# Design review: a nanobody against a 16SrIII single-stranded DNA-binding protein

A lysine on a target helix is the most distinctive residue of this site, its side chain surrounded by the framework and loops of the starting nanobody. The target is the single-stranded DNA-binding protein of a 16SrIII phytoplasma. The structures and binding effects described here, however plausible, are computed rather than measured.

Target sequence: MINKVILVGRITKDPELYFINGNIPLVRFILAVNRNFINNEGDKEADFIRCVVWNKIAENLFKYVVKGSLIGVEGRIKVNVIDKDKEEKKFITEVQCQSIQYLDFKKEK

Starting binder: EVQLQESGGGLVQAGGSLRLSCAASGSSFNILVMGWYRQAPGKQREVVAVIRKDGGPRYVDSVKGRFTISRDNAKNTVYLQMNSLKPEDTAVYYCNVVIDIRNGLEEWGKGTLVTVSS

Co-folded model of the target and the binder:
Amino acid sequence: MINKVILVGRITKDPELYFINGNIPLVRFILAVNRNFINNEGDKEADFIRCVVWNKIAENLFKYVVKGSLIGVEGRIKVNVIDKDKEEKKFITEVQCQSIQYLDFKKEK
Amino acid sequence: EVQLQESGGGLVQAGGSLRLSCAASGSSFNILVMGWYRQAPGKQREVVAVIRKDGGPRYVDSVKGRFTISRDNAKNTVYLQMNSLKPEDTAVYYCNVVIDIRNGLEEWGKGTLVTVSS
């Protein structure tokens, strides 16, 4: 079945690299994606999208980007279900990134 | 072409310290990111620490508080101060520099062996 996400946005903090399951690298990050309109207070709102990236792509993200970097994300949606306290299910939606495009190049003199 | 010269590896007892250095030389170039990777026997090479031209160091959790990366932009040299060394830090340590992210232009050193005995 079709499951595709394409986003352009800015990472909200410096990336942190984690290793799980016997040394598999990953980065979890929040991507701020601006909406195409201005709200009633004159502010431009953003959607904050939870993303995860693995393996070499995670190491490259950790190496290349800083808070505020503009990146393109191609991936798929994954929903995790957490049954906390057996009274209420919690749904955590993440974009599983399959490729990253680095869009914010600072040319040095 | 950028050439990397690593130094500072060796044998040290657990709890000890070593300082690695890596000088980049060659044609005029702008090094965006410098870093250290390591490869233990039978394992894949993994990132340890990186530092961008504009400052901030970054570390993997396993070395935070024990290792310090720094760079001297005038000398194109990156350093890794390794304190409180553990046997699990035993690996070949590689210097890495990134020149151009878009083209994937980066260079690697030949590695320097760090052995931490108990």

Numbering runs sequentially along each chain and follows no antibody scheme. Binder Val33, Val50 and Val98 lie against target Lys63, while binder Tyr37 and Asn96 hydrogen-bond to it and Glu106 forms a salt bridge. On one side, CDR2 reaches target Asp14, Phe62 and Val66. On the other, CDR3 meets target Tyr64, Tyr102 and Phe105. Each variant is built on the running best, initially this design.

## 1. Lys53 to Arg and Arg58 to Lys

Swapping Lys53 to Arg and Arg58 to Lys in CDR2 is predicted to make the binder inferior to the running best. Binder Lys53 only grazes target Glu108. Binder Arg58 does much more: it forms a salt bridge with target Asp14, rests against Pro15 and Phe62, and hydrogen-bonds to the backbone of Phe62 and Val65. The variant cannot be placed reliably on the target. Losing arginine's branched hydrogen-bonding head at position 58 is a plausible cause, though the mutations are not separated.

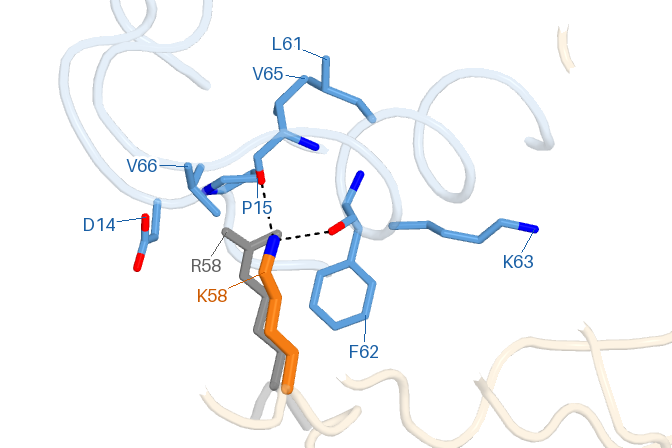
Binder Arg58 to Lys, with the old side chain gray, the new one orange and target residues including Asp14, Phe62 and Val65 blue. The close-ups each come from a single predicted structure, whose polar contacts are dashed; the text follows the consensus of the predictions, so the two can differ.

## 2. Arg52 to Gly

With Arg52 to Gly in CDR2, predicted affinity for the target worsens sharply. The arginine hydrogen-bonds to the backbone of target Tyr64 and leans on Val66. Glycine has no side chain for either job and may also loosen the loop, which could explain why no dependable bound arrangement emerges.

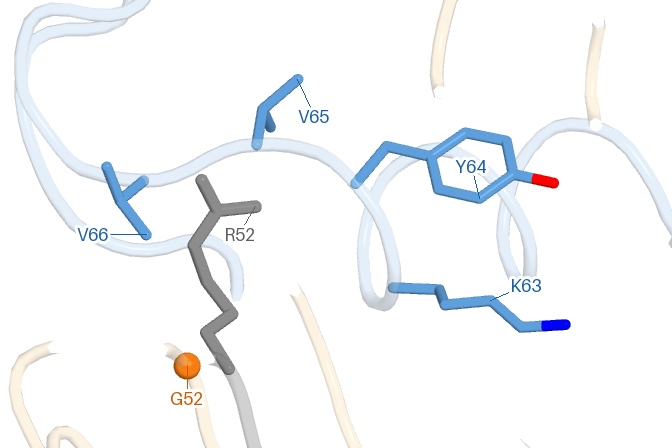
Binder Arg52 to Gly beside target Lys63, Tyr64, Val65 and Val66.

## 3. Arg58 to Tyr and Arg102 to Leu

Arg58 to Tyr and Arg102 to Leu in the binder, compared with the running best, produce much looser predicted binding. Arg102, in CDR3, only brushes target Phe105 beforehand, and the variant's position on the target is uncertain. Tyrosine cannot replace the salt bridge to target Asp14, making position 58 the likelier culprit, although the leucine may contribute.

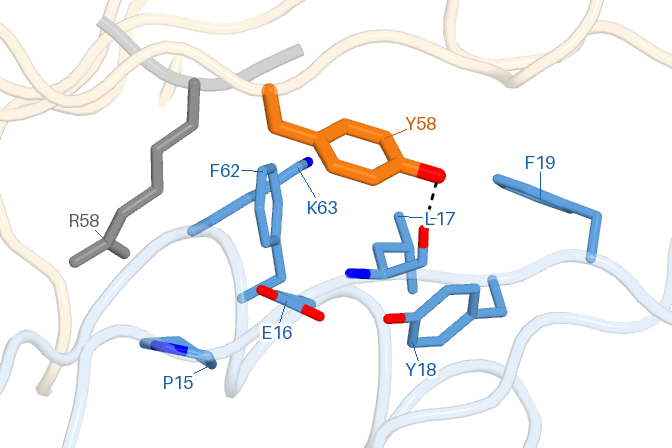
Binder Arg58 to Tyr with target Pro15, Leu17, Phe19 and Phe62.

## 4. Val33 to Ile

Val33 to Ile in CDR1 is predicted to stabilize the complex with the target. Valine touches target Lys63, while isoleucine keeps that contact and also reaches Tyr64. The extra carbon probably fills space between the lysine's hydrocarbon stem and the aromatic ring. Ile33 is carried forward.

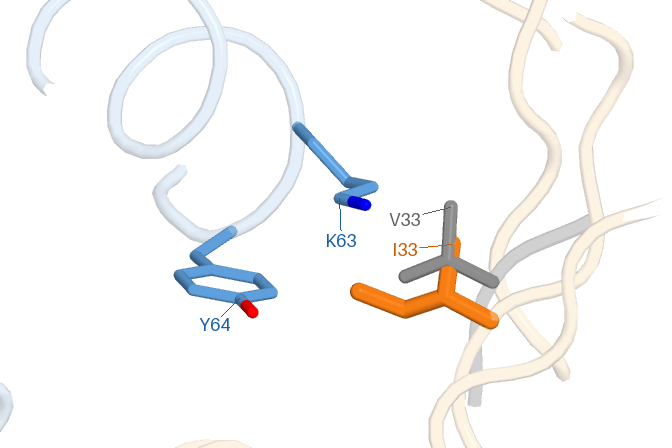
Binder Val33 to Ile beside target Lys63 and Tyr64.

## 5. Arg52 to Lys

Arg52 to Lys: a far worse binder, by prediction. Lysine retains both the hydrogen bond to the backbone of target Tyr64 and the contact with Val66, so the contacts do not explain the loss. Taken with the glycine variant, this suggests a need for arginine's particular shape, beyond its positive charge.

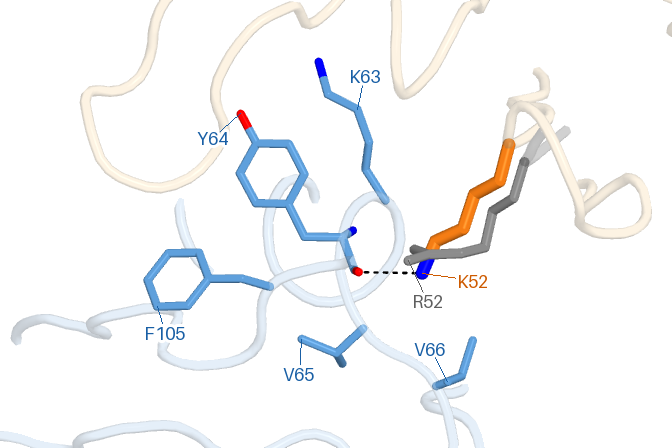
Binder Arg52 to Lys near target Tyr64, Val66 and Phe105.

## 6. Asp100 to Ser

In terms of predicted binding, Asp100 to Ser in CDR3 makes the binder superior to the running best. The aspartate has no lasting contact with the target, whereas serine hydrogen-bonds to target Glu108. Replacing a negative charge near that glutamate with a neutral hydroxyl plausibly turns repulsion into attraction. Ser100 joins Ile33 in the running best.

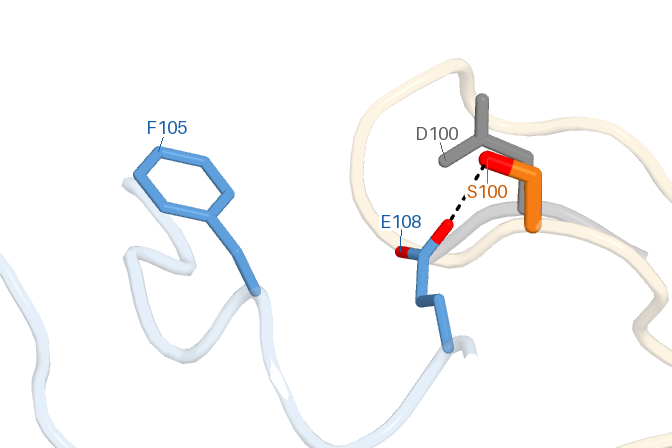
Binder Asp100 to Ser with target Phe105 and Glu108.

## 7. Arg58 to Lys and Gly104 to Gln

With Arg58 to Lys and Gly104 to Gln, computed affinity is roughly maintained. Binder Lys58 still touches target Phe62 and bonds to the backbone of Phe62 and Val65, but loses Asp14 and Pro15. In CDR3, Gln104 lies against target Tyr64 and Tyr102, where glycine has no stable contact, and binder Glu106 gains a hydrogen bond to Tyr64. Gains and losses may cancel. Neither mutation is adopted from this variant.

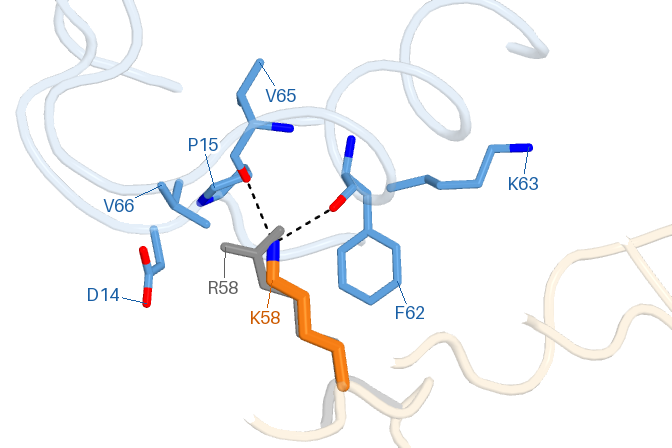
Binder Arg58 to Lys near target Asp14, Pro15, Phe62 and Val65.

## 8. Tyr59 to Leu

Tyr59 to Leu in CDR2 produces predicted binding about equivalent to the running best. Both side chains merely skim target Phe62, so the aromatic ring apparently adds little at this edge of the interface. The binder keeps Tyr59.

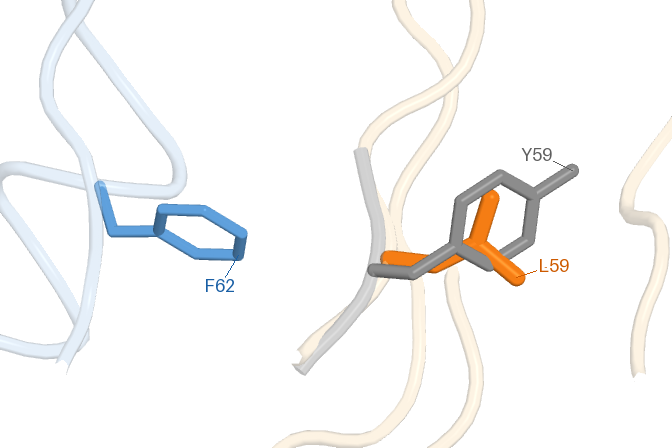
Binder Tyr59 to Leu beside target Phe62.

## 9. Leu32 to Lys and Arg58 to Lys

The modelled outcome of Leu32 to Lys with Arg58 to Lys is a less stable complex. In CDR1, Lys32 preserves leucine's contact with target Glu108 and adds a hydrogen bond to its backbone. Binder Glu106 also bonds to target Tyr64. Lys58 keeps its backbone bonds but again gives up target Pro15 and the Asp14 salt bridge. That loss may outweigh the additions, though a cost from removing Leu32 is also possible.

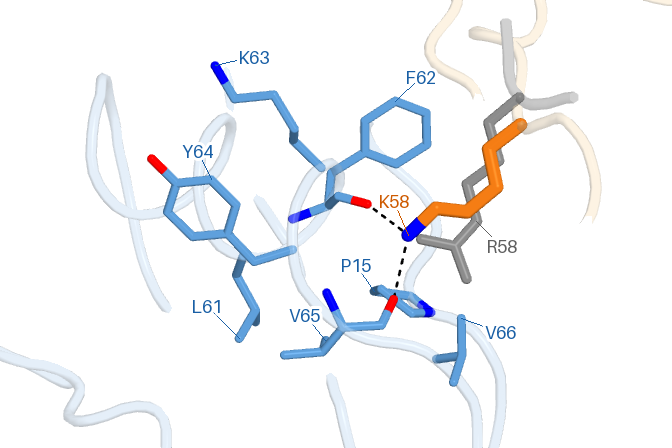
Binder Arg58 to Lys with target Pro15, Phe62 and Val65.

## 10. Arg58 to Glu

Arg58 to Glu: a much worse binder in the prediction. No trustworthy placement on the target results. Glutamate would probably repel target Asp14, and it cannot donate arginine's hydrogen bonds to the backbone of target Phe62 and Val65. Because this mutation comes alone, the loss traces directly to position 58.

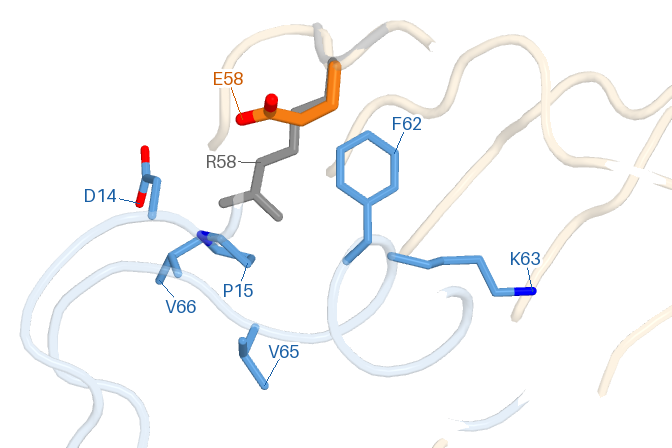
Binder Arg58 to Glu, overlaid on the earlier design's pose, with target Asp14, Phe62 and Val65.

## 11. Leu32 to His

Leu32 to His in CDR1 is expected to make the binder inferior to the running best. Leucine rests against target Glu108, while histidine makes no consistent contact, so lost packing is a reasonable explanation. The bond from binder Glu106 to target Tyr64 appears again and evidently does not ensure a gain.

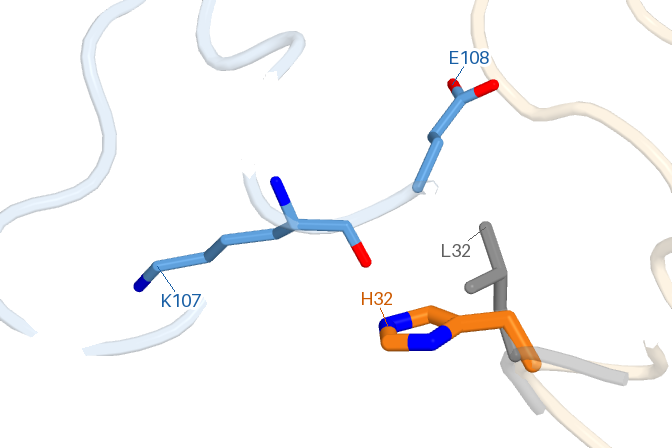
Binder Leu32 to His near target Lys107 and Glu108.

## 12. Gly56 to Ser and Gly104 to Gln

With Gly56 to Ser and Gly104 to Gln, predicted affinity improves. Position 56 in CDR2 has no persistent target contact before or after. Gln104 again settles against target Tyr64 and Tyr102, this time with binder Arg58 intact. Binder Arg52 gains a hydrogen bond to the backbone of target Lys63, and binder Glu106 bonds to Tyr64. Covering the tyrosines is the more visible explanation, but serine could help by restraining CDR2, so neither mutation earns sole credit. Both are carried forward.

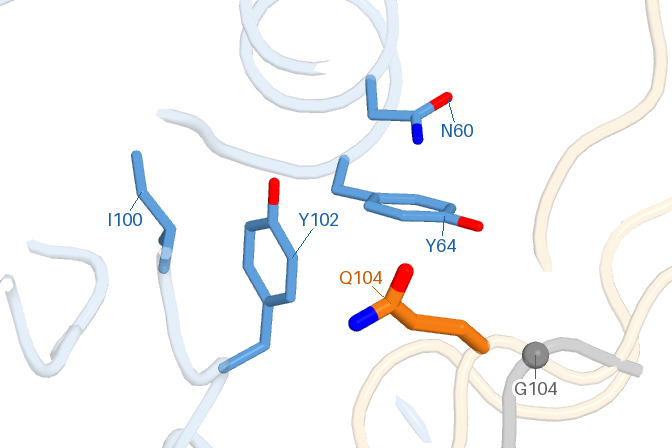
Binder Gly104 to Gln with target Asn60, Tyr64, Ile100 and Tyr102.

## 13. Val98 to Phe

Val98 to Phe in CDR3, compared with the running best, produces far looser modelled binding. Phenylalanine touches target Lys63 and Tyr64 as valine does, but the surroundings change. Although binder Tyr37 now presses against Lys63, binder Ile33 loses its contact with that lysine and Asn96 loses its hydrogen bond to it. The backbone bond from binder Val47 to target Glu59 also disappears. The bulky ring probably wedges the pocket open.

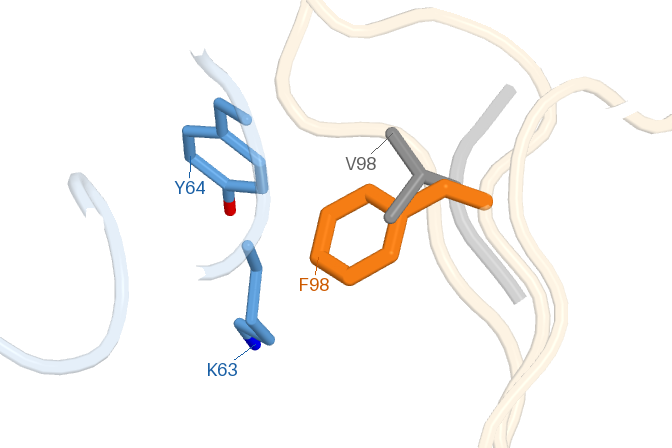
Binder Val98 to Phe beside target Lys63 and Tyr64.

## 14. Ile33 to Gln and Arg102 to Trp

Together, Ile33 to Gln and Arg102 to Trp are predicted to destabilize the complex greatly. In the running best, Ile33 sits against target Lys63 and Tyr64, and Arg102 now lies on target Phe105. The variant has no well-defined bound position. A polar amide may suit the pocket's hydrophobic wall poorly, or tryptophan may crowd Phe105, but the effects cannot be told apart.

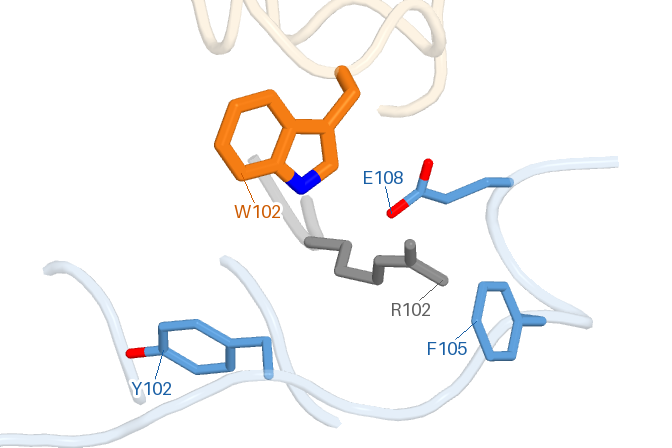
Binder Arg102 to Trp, overlaid on the earlier design's pose, with target Tyr102, Phe105 and Glu108.

## 15. Asn30 to Phe and Val98 to Pro

Asn30 to Phe with Val98 to Pro: a far worse predicted binder. In CDR1, Phe30 rests on target Glu108, which asparagine only grazes. Pro98 keeps target Tyr64 but loses Lys63. Binder Arg52 also loses its bond to the Lys63 backbone, Gln104 trades packing against target Tyr64 for a hydrogen bond to Asn60, and binder Ile101 replaces Arg102 against target Phe105. Proline distorting the base of CDR3 would fit this rearrangement, although Phe30 may share the blame.

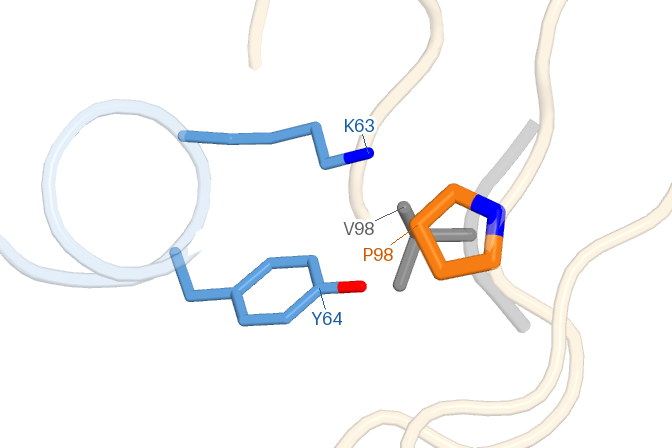
Binder Val98 to Pro beside target Lys63 and Tyr64.

## 16. Tyr59 to Val

Tyr59 to Val is predicted to leave the binder on par with the running best. The faint contact with target Phe62 disappears at no clear cost, consistent with the leucine variant. Tyr59 stays.

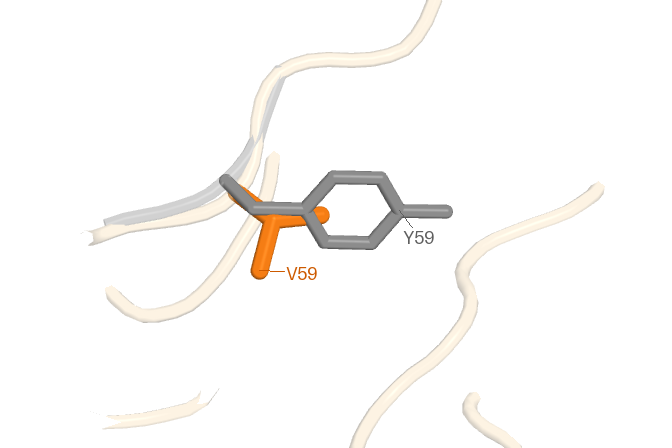
Binder Tyr59 to Val, with no target residue close enough to be drawn.

## The final design

The overall best is variant 12, which carries Val33 to Ile, Gly56 to Ser, Asp100 to Ser and Gly104 to Gln. It is predicted to bind far better than the starting design, and its interface is modelled with confidence.

Final sequence: EVQLQESGGGLVQAGGSLRLSCAASGSSFNILIMGWYRQAPGKQREVVAVIRKDGSPRYVDSVKGRFTISRDNAKNTVYLQMNSLKPEDTAVYYCNVVISIRNQLEEWGKGTLVTVSS

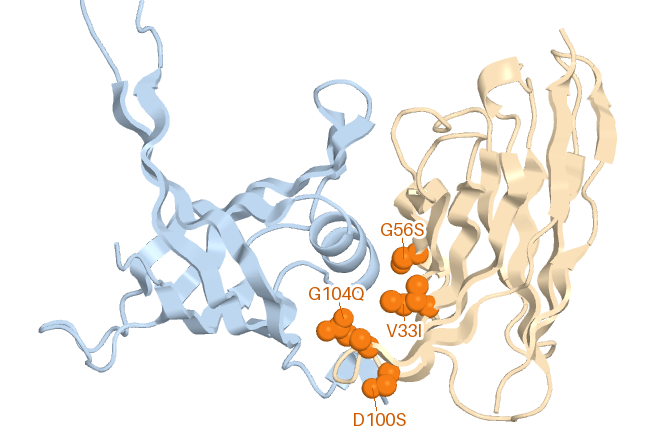
The whole final complex, with the target pale blue, the binder pale orange and the side chains that differ from the start as orange spheres.

## What this target wants from a binder

The predictions favor a close-fitting pocket around target Lys63, with aliphatic walls from binder Ile33, Val50 and Val98 and polar partners in Tyr37, Asn96 and Glu106. Isoleucine improves on valine at position 33. Binder Tyr37, Val50, Asn96 and Glu106 are never varied, so their roles rest on modelled contacts alone, as do those of framework Val47 and Val60 near target Phe62 and Phe19, respectively.

In CDR2, the predictions favor arginine at both 52 and 58 to hold the target backbone, with Arg58 also pairing with target Asp14. Near target Glu108, they favor leucine over histidine at binder position 32 and a neutral serine over aspartate at 100. Binder Gln104 covers target Tyr64 and Tyr102 and is favored in combination with Ser56, while position 59 tolerates leucine or valine.

The predictions argue against replacing either key arginine, even with lysine, and against putting acidic side chains opposite target Asp14 or Glu108. They also disfavor a bulky ring at binder position 98. Proline at 98 and glutamine at 33 are suspect too, though each is seen only alongside another mutation.